Q: What is the target, and where is the binder modelled to sit?

A: It is a tail assembly chaperone from Sphingomonadales. The binder, a nanobody, rests against a mostly helical surface.

Q: Here is the target sequence: MDIGNLGKKIDLNPGTWIEDVPDMEGVRFLVRSTNFKPFKIASAGLARRSGKKLRTDAGVVNFAVTMGSALAEHILLDWDGVTENGKPLKYDAKKALALLTADDDFGIGDAYRRAVEWAGDQVAERIAETAEEAAGN

And the starting nanobody: QVQLQESGGGLVQAGGSLRLSCKASGIIFSESIMTWYRQAPGKERELVALITSKGLETTVDSVKGRFTISRDNVQNTVYLEMNNLKPEDTAVYYCNALDRESFDSYWGQGTQVTVSS

In silico complex, binder last:
Amino acid sequence: MDIGNLGKKIDLNPGTWIEDVPDMEGVRFLVRSTNFKPFKIASAGLARRSGKKLRTDAGVVNFAVTMGSALAEHILLDWDGVTENGKPLKYDAKKALALLTADDDFGIGDAYRRAVEWAGDQVAERIAETAEEAAGN
Amino acid sequence: QVQLQESGGGLVQAGGSLRLSCKASGIIFSESIMTWYRQAPGKERELVALITSKGLETTVDSVKGRFTISRDNVQNTVYLEMNNLKPEDTAVYYCNALDRESFDSYWGQGTQVTVSS
Repeated sequence: MDIGNLGKKIDLNPGTWIEDVPDMEGVRFLVRSTNFKPFKIASAGLARRSGKKLRTDAGVVNFAVTMGSALAEHILLDWDGVTENGKPLKYDAKKALALLTADDDFGIGDAYRRAVEWAGDQVAERIAETAEEAAGN
Repeated sequence: QVQLQESGGGLVQAGGSLRLSCKASGIIFSESIMTWYRQAPGKERELVALITSKGLETTVDSVKGRFTISRDNVQNTVYLEMNNLKPEDTAVYYCNALDRESFDSYWGQGTQVTVSS
């Protein structure tokens, strides 16, 4: 145990690097599983409310804020191969939050929300496959 | 009962500053996502700034470097510090709370900001 880490938060859920992201050549994401309980809790209201949802001035924006912030807080931990203006863009949590919460139907924010969620689903699938193999299925 | 109370709006000259406040009650504020929106006459309401329950924040490009969002979880209050104000910033500013416990979103009444040239 490193005494120098007293008072620092220890990340017990370090995530998995996911490569070969569809439509994002050369990009990889460090992500937690979409079954990670804090993410499930943070995003549960979207599923519960979808059948009663009325479009408001902030309708689509509410989805981007809700899903985007849940992904930014709980799923996406790092990236590699992302570029801005042709130059590598180093991962930054504030930049990721801005990107993932952008209200831009069919834009880059929507693309990144879908890609990060997809990546987290790949982690969930790998965990399920490993558990199935261990049980002798 | 959830209540959001905005304050701090007013008339200010271009280049001036204002600090908006939004005090929340009836929610677990420390677990909520707080946002500021604005709506100019004849325009759609638009996101200005967002701060997560863990204090991670962002602002839209048009106000980046001029506006800062912050929160005080002891006073259950979110702030929007607005500096170097421009006539284009004239709008009604709305506070929104996303309560993760109820999964409902709540709006304040809005506060008018008017920036004269």

How should I read the results?

A: Every structure and binding outcome here is computed rather than measured. Substitutions are all in the nanobody, and numbering is sequential along each chain, not an antibody scheme.

Q: In CDR2, T52 hydrogen-bonds to target E73 and contacts target L97, while K54 grazes target E73 and H74. How would T to Y at position 52, with K to S at position 54, change the interaction?

A: It would be expected to weaken it. No reliable pose emerges. Tyrosine may be too bulky, but neither substitution can be singled out.

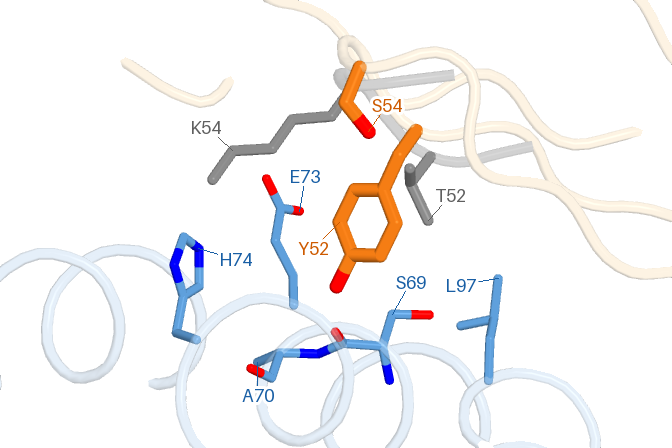
T to Y at position 52 and K to S at position 54 near target E73, H74 and L97, with old side chains gray, new ones orange and target residues blue. Dashes in these pictures mark polar contacts in a single prediction; some don't hold up in repeat predictions, and the text doesn't count them.

Q: D104 in CDR3 just brushes target R49. Is binding preserved, improved, or reduced following D to N at position 104?

A: Predicted binding is preserved, so the starting design stays. N104 still brushes R49, suggesting the charge matters little here.

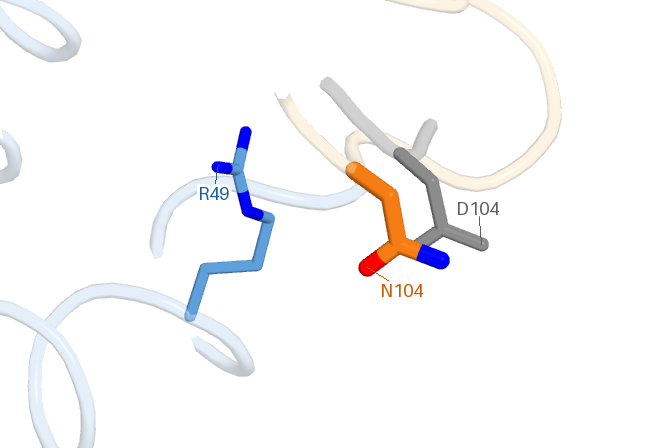
D to N at position 104, near target R49.

Q: Back to T52 and its hydrogen bond to target E73. Is the variant with only T to D at position 52 a stronger or weaker binder than the running best?

A: Weaker, by prediction, with no dependable pose. Aspartate would put a negative charge beside that glutamate, probably trading a hydrogen bond for repulsion.

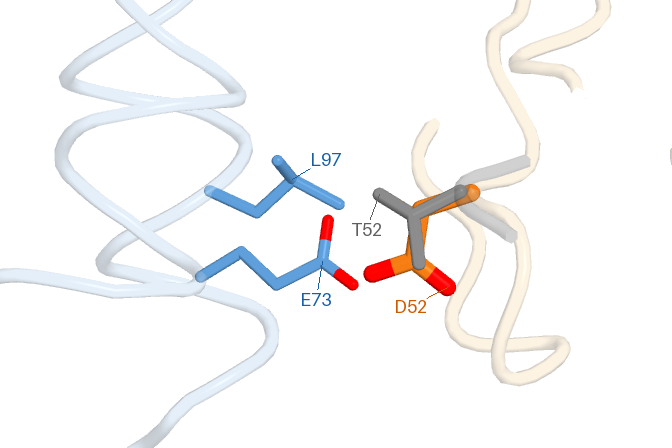
T to D at position 52, near target E73 and L97.

Q: E57 in CDR2 lies against target K94 in a salt bridge. Is the variant with E to D at position 57 predicted to bind more strongly?

A: Yes, and it becomes the running best. D57 keeps the salt bridge but not the packing. The shorter acid may hold it with less loss of flexibility.

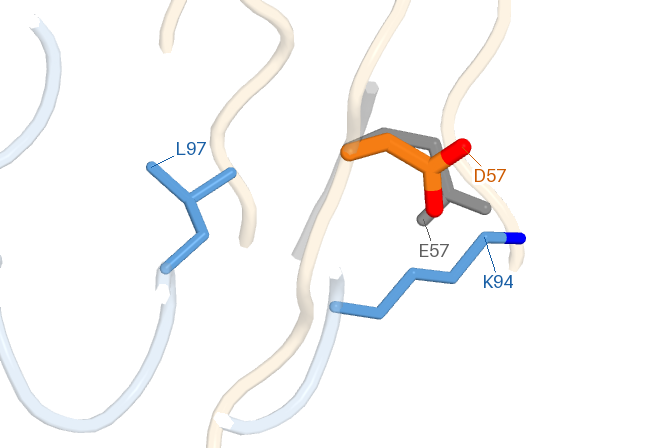
E to D at position 57, near target K94 and L97.

Q: Neighboring T58 hydrogen-bonds to the backbone of target K94 and contacts target L97 and A98. How would T to V at position 58 change the interaction?

A: It is predicted to weaken it. Valine keeps the packing but has no hydroxyl, so the lost hydrogen bond is the likely cost.

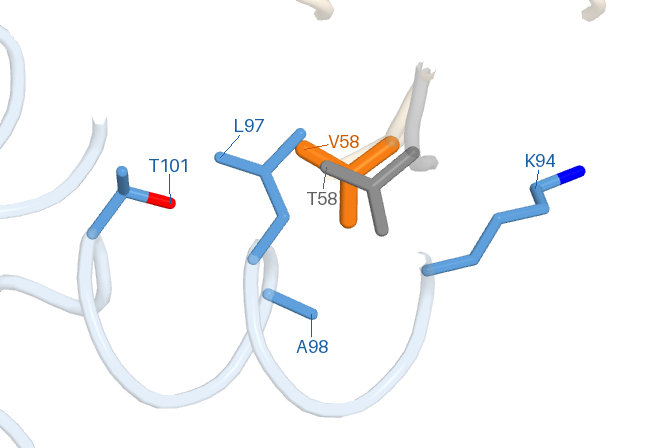
T to V at position 58, near target K94, L97 and A98.

Q: K54 now leans on target E73, and D104 skims target R49. What happens to binding with K to Y at position 54 and D to Y at position 104?

A: Predicted binding is greatly reduced, and the pose is uncertain. One or both rings may fit poorly beside these charged residues.

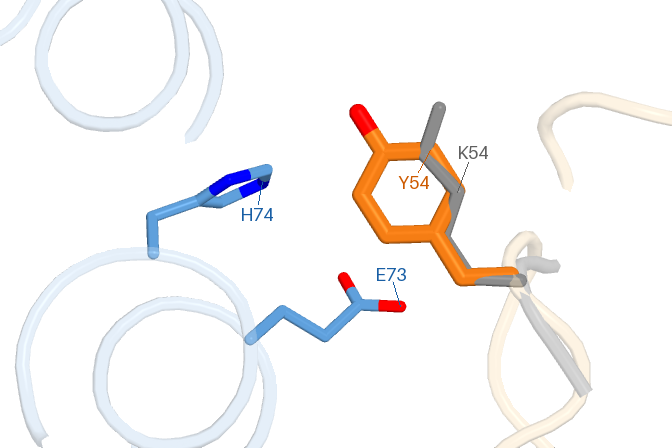
K to Y at position 54, near target E73 and H74.

Q: T58 bonds to the target backbone, and F103 in CDR3 touches target G45 and T66. Does T to V at position 58, with F to W at position 103, make a stronger or weaker binder?

A: A weaker one, as modelled, without a reliable pose. The valine is unfavorable alone, so tryptophan's part is unclear.

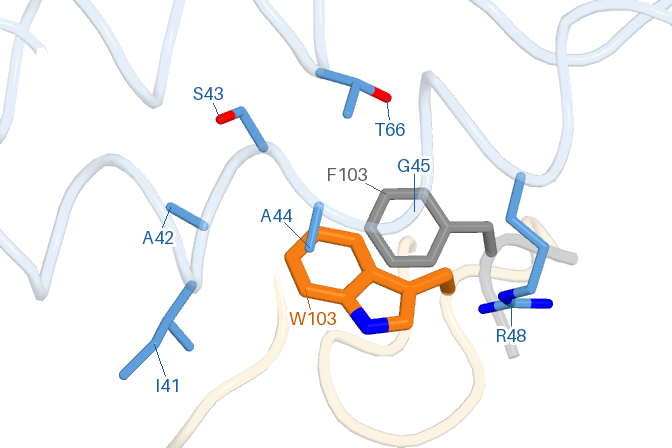
F to W at position 103, near target G45 and T66.

Q: D57 pairs with target K94. Is the variant with D to R at position 57 predicted to bind more strongly?

A: No, it appears to bind more weakly. Arginine sets a positive charge near that lysine. Repulsion probably outweighs the bonds binder R100 gains to target S69 and E73.

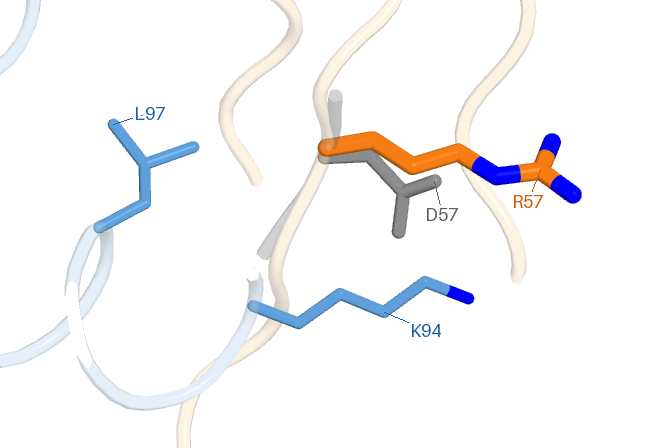
D to R at position 57, near target K94 and L97.

Q: S105 in CDR3 has no consistent target contact. How would S to D at position 105 change the interaction?

A: It would be expected to weaken it sharply. No trustworthy pose remains, and the contacts don't explain why.

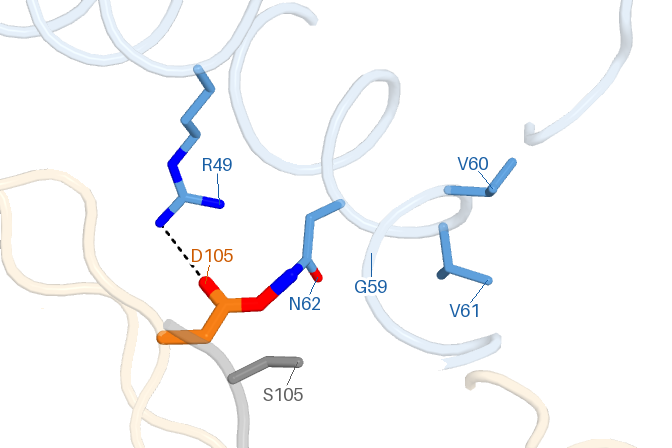
S to D at position 105, near target R49, V61 and N62.

Q: I33 in CDR1 rests on target V65. Is binding preserved, improved, or reduced following I to Y at position 33?

A: Reduced, in the prediction. Tyrosine reaches target S69 and hydrogen-bonds to target E73, while binder T52 loses its own bond to E73. The ring seems to displace more useful contacts.

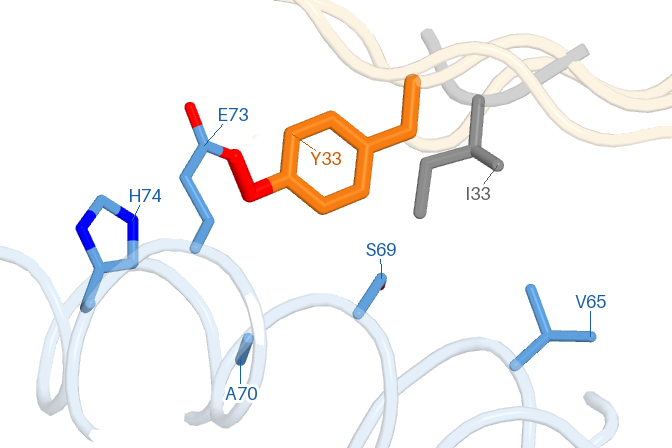
I to Y at position 33, near target V65, S69 and E73.

Q: D57 and T58 both hold target K94. Is the variant with D to E at position 57 and T to Y at position 58 stronger or weaker than the running best?

A: It is predicted to be far weaker, with no settled pose. Glutamate undoes the earlier gain, and tyrosine probably cannot reproduce threonine's backbone bond.

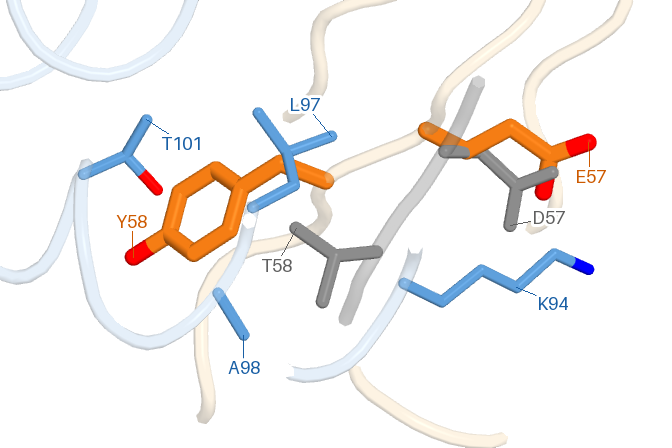
D to E at position 57 and T to Y at position 58, near target K94, L97 and A98.

Q: L50 in CDR2 nestles among target V65, L97 and T101, while D57 bridges to target K94. Is L to W at position 50, with D to E at position 57, predicted to strengthen binding?

A: No, predicted binding is much weaker, and placement is uncertain. The starting design tolerates E57, so crowding by tryptophan is plausible, though not isolated.

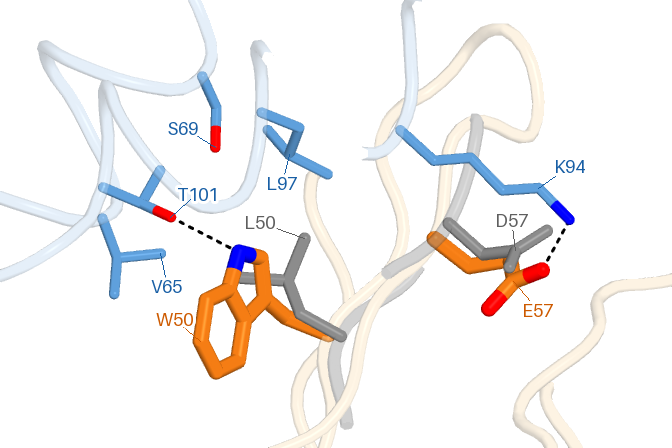
L to W at position 50 and D to E at position 57, near target V65, K94 and L97.

Q: S53 in CDR2 makes no lasting target contact. How would S to T at position 53 change the interaction?

A: It is predicted to strengthen it greatly, and T53 joins D57 in the running best. Threonine only grazes target E73, too little to explain the gain. Its methyl may shift the pose, since binder S102 gains a backbone hydrogen bond with target K53 and binder F103 reaches target L54.

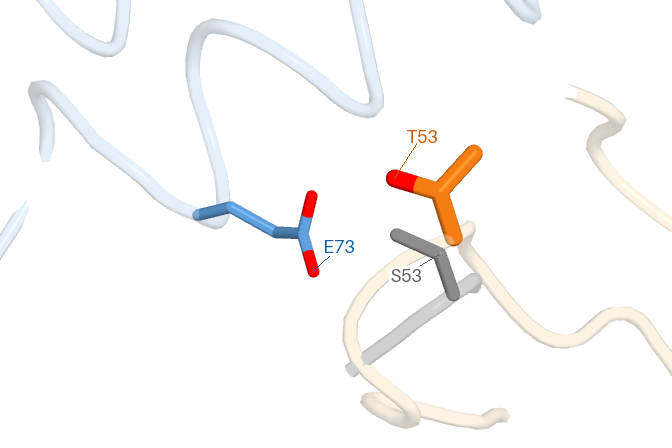
S to T at position 53, near target E73.

Q: G55 in the same loop lightly touches target E73. Is binding preserved, improved, or reduced following G to A at position 55?

A: Preserved, as modelled, so the running best keeps glycine. Alanine makes no regular contact, so its methyl probably neither helps nor obstructs.

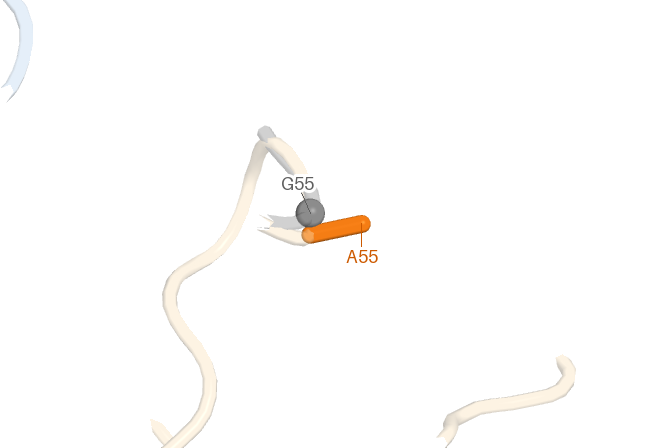
G to A at position 55, with no target residue close enough to draw.

Q: In CDR3, R100 now touches target A42, and F103 lies among target L46, K53, L54, G59, N62 and F63. Does R to P at position 100, with F to L at position 103, make a stronger or weaker binder?

A: Stronger, by prediction, and both enter the running best. P100 meets target T66. L103 contacts target L46, R49, K53 and T66, retaining a backbone hydrogen bond with target N62. Proline may stiffen the loop while leucine fits the helices, but their shares cannot be separated.

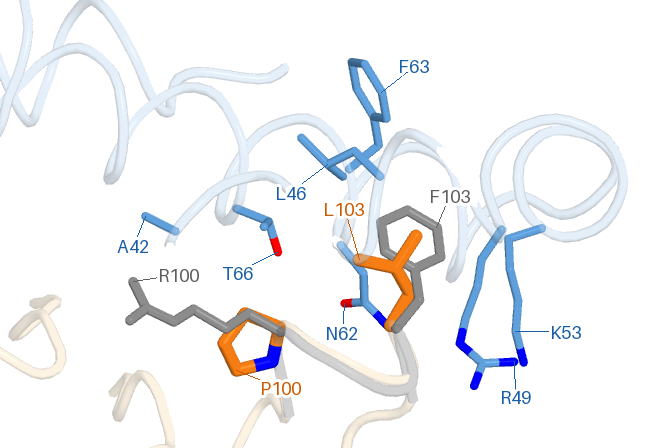
R to P at position 100 and F to L at position 103, near target L46, R49, K53 and T66.

Q: I33 still sits on target V65. In this running best, is I to Y at position 33 predicted to strengthen binding?

A: No, predicted binding is far weaker. Tyrosine contacts target T66 and S69 instead, while binder D57 and T58 lose packing against target K94. Again, the ring seems to unsettle CDR2.

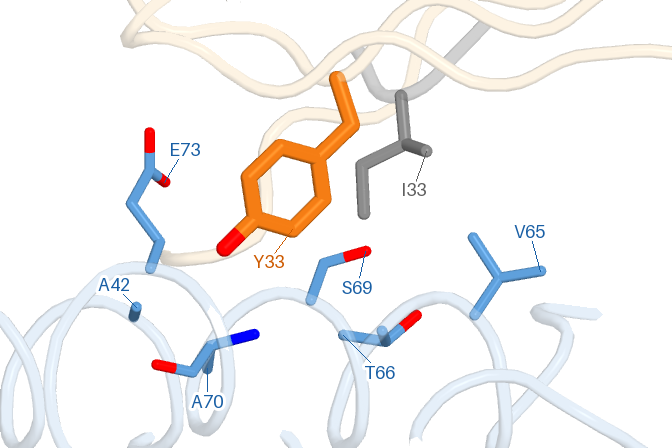
I to Y at position 33, near target V65, T66 and S69.

Q: Which design is best overall?

A: The one combining S to T at position 53, E to D at position 57, R to P at position 100 and F to L at position 103. It is predicted to bind far better than the start, with a confidently modelled interface.

Its sequence is: QVQLQESGGGLVQAGGSLRLSCKASGIIFSESIMTWYRQAPGKERELVALITTKGLDTTVDSVKGRFTISRDNVQNTVYLEMNNLKPEDTAVYYCNALDPESLDSYWGQGTQVTVSS

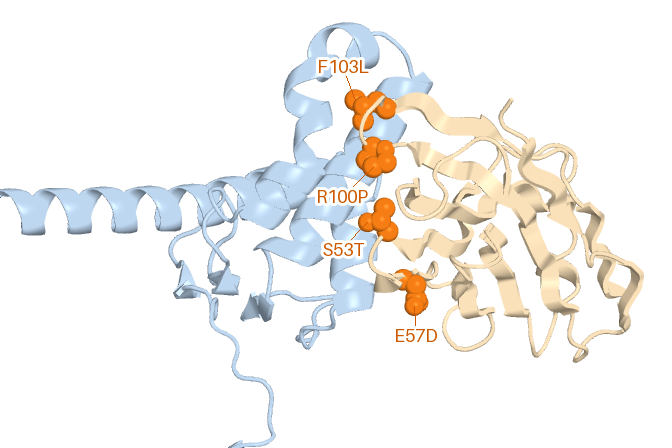
The final complex, with the target pale blue, the binder pale orange and side chains that differ from the start as orange spheres.

Q: What does this target want from a binder?

A: The predictions favor aliphatic side chains, binder I33, L50, L56 and L98, over the patch around target V65 and L97. Beside it, they favor small hydroxyl-bearing residues, T52 for target E73 and T58 for the backbone of target K94, plus a short acid at position 57 for that lysine's charge. Threonine is preferred at position 53, perhaps indirectly. In CDR3, they favor P100 and L103 together against target T66, with acidic E101 and D104 pairing with target R48 and K53.

They disfavor aspartate at binder positions 52 and 105, positive charge at 57, losing the hydroxyl at 58, and tyrosine at 33. Every variant introducing a large aromatic residue fares worse, although only at position 33 is that substitution seen alone.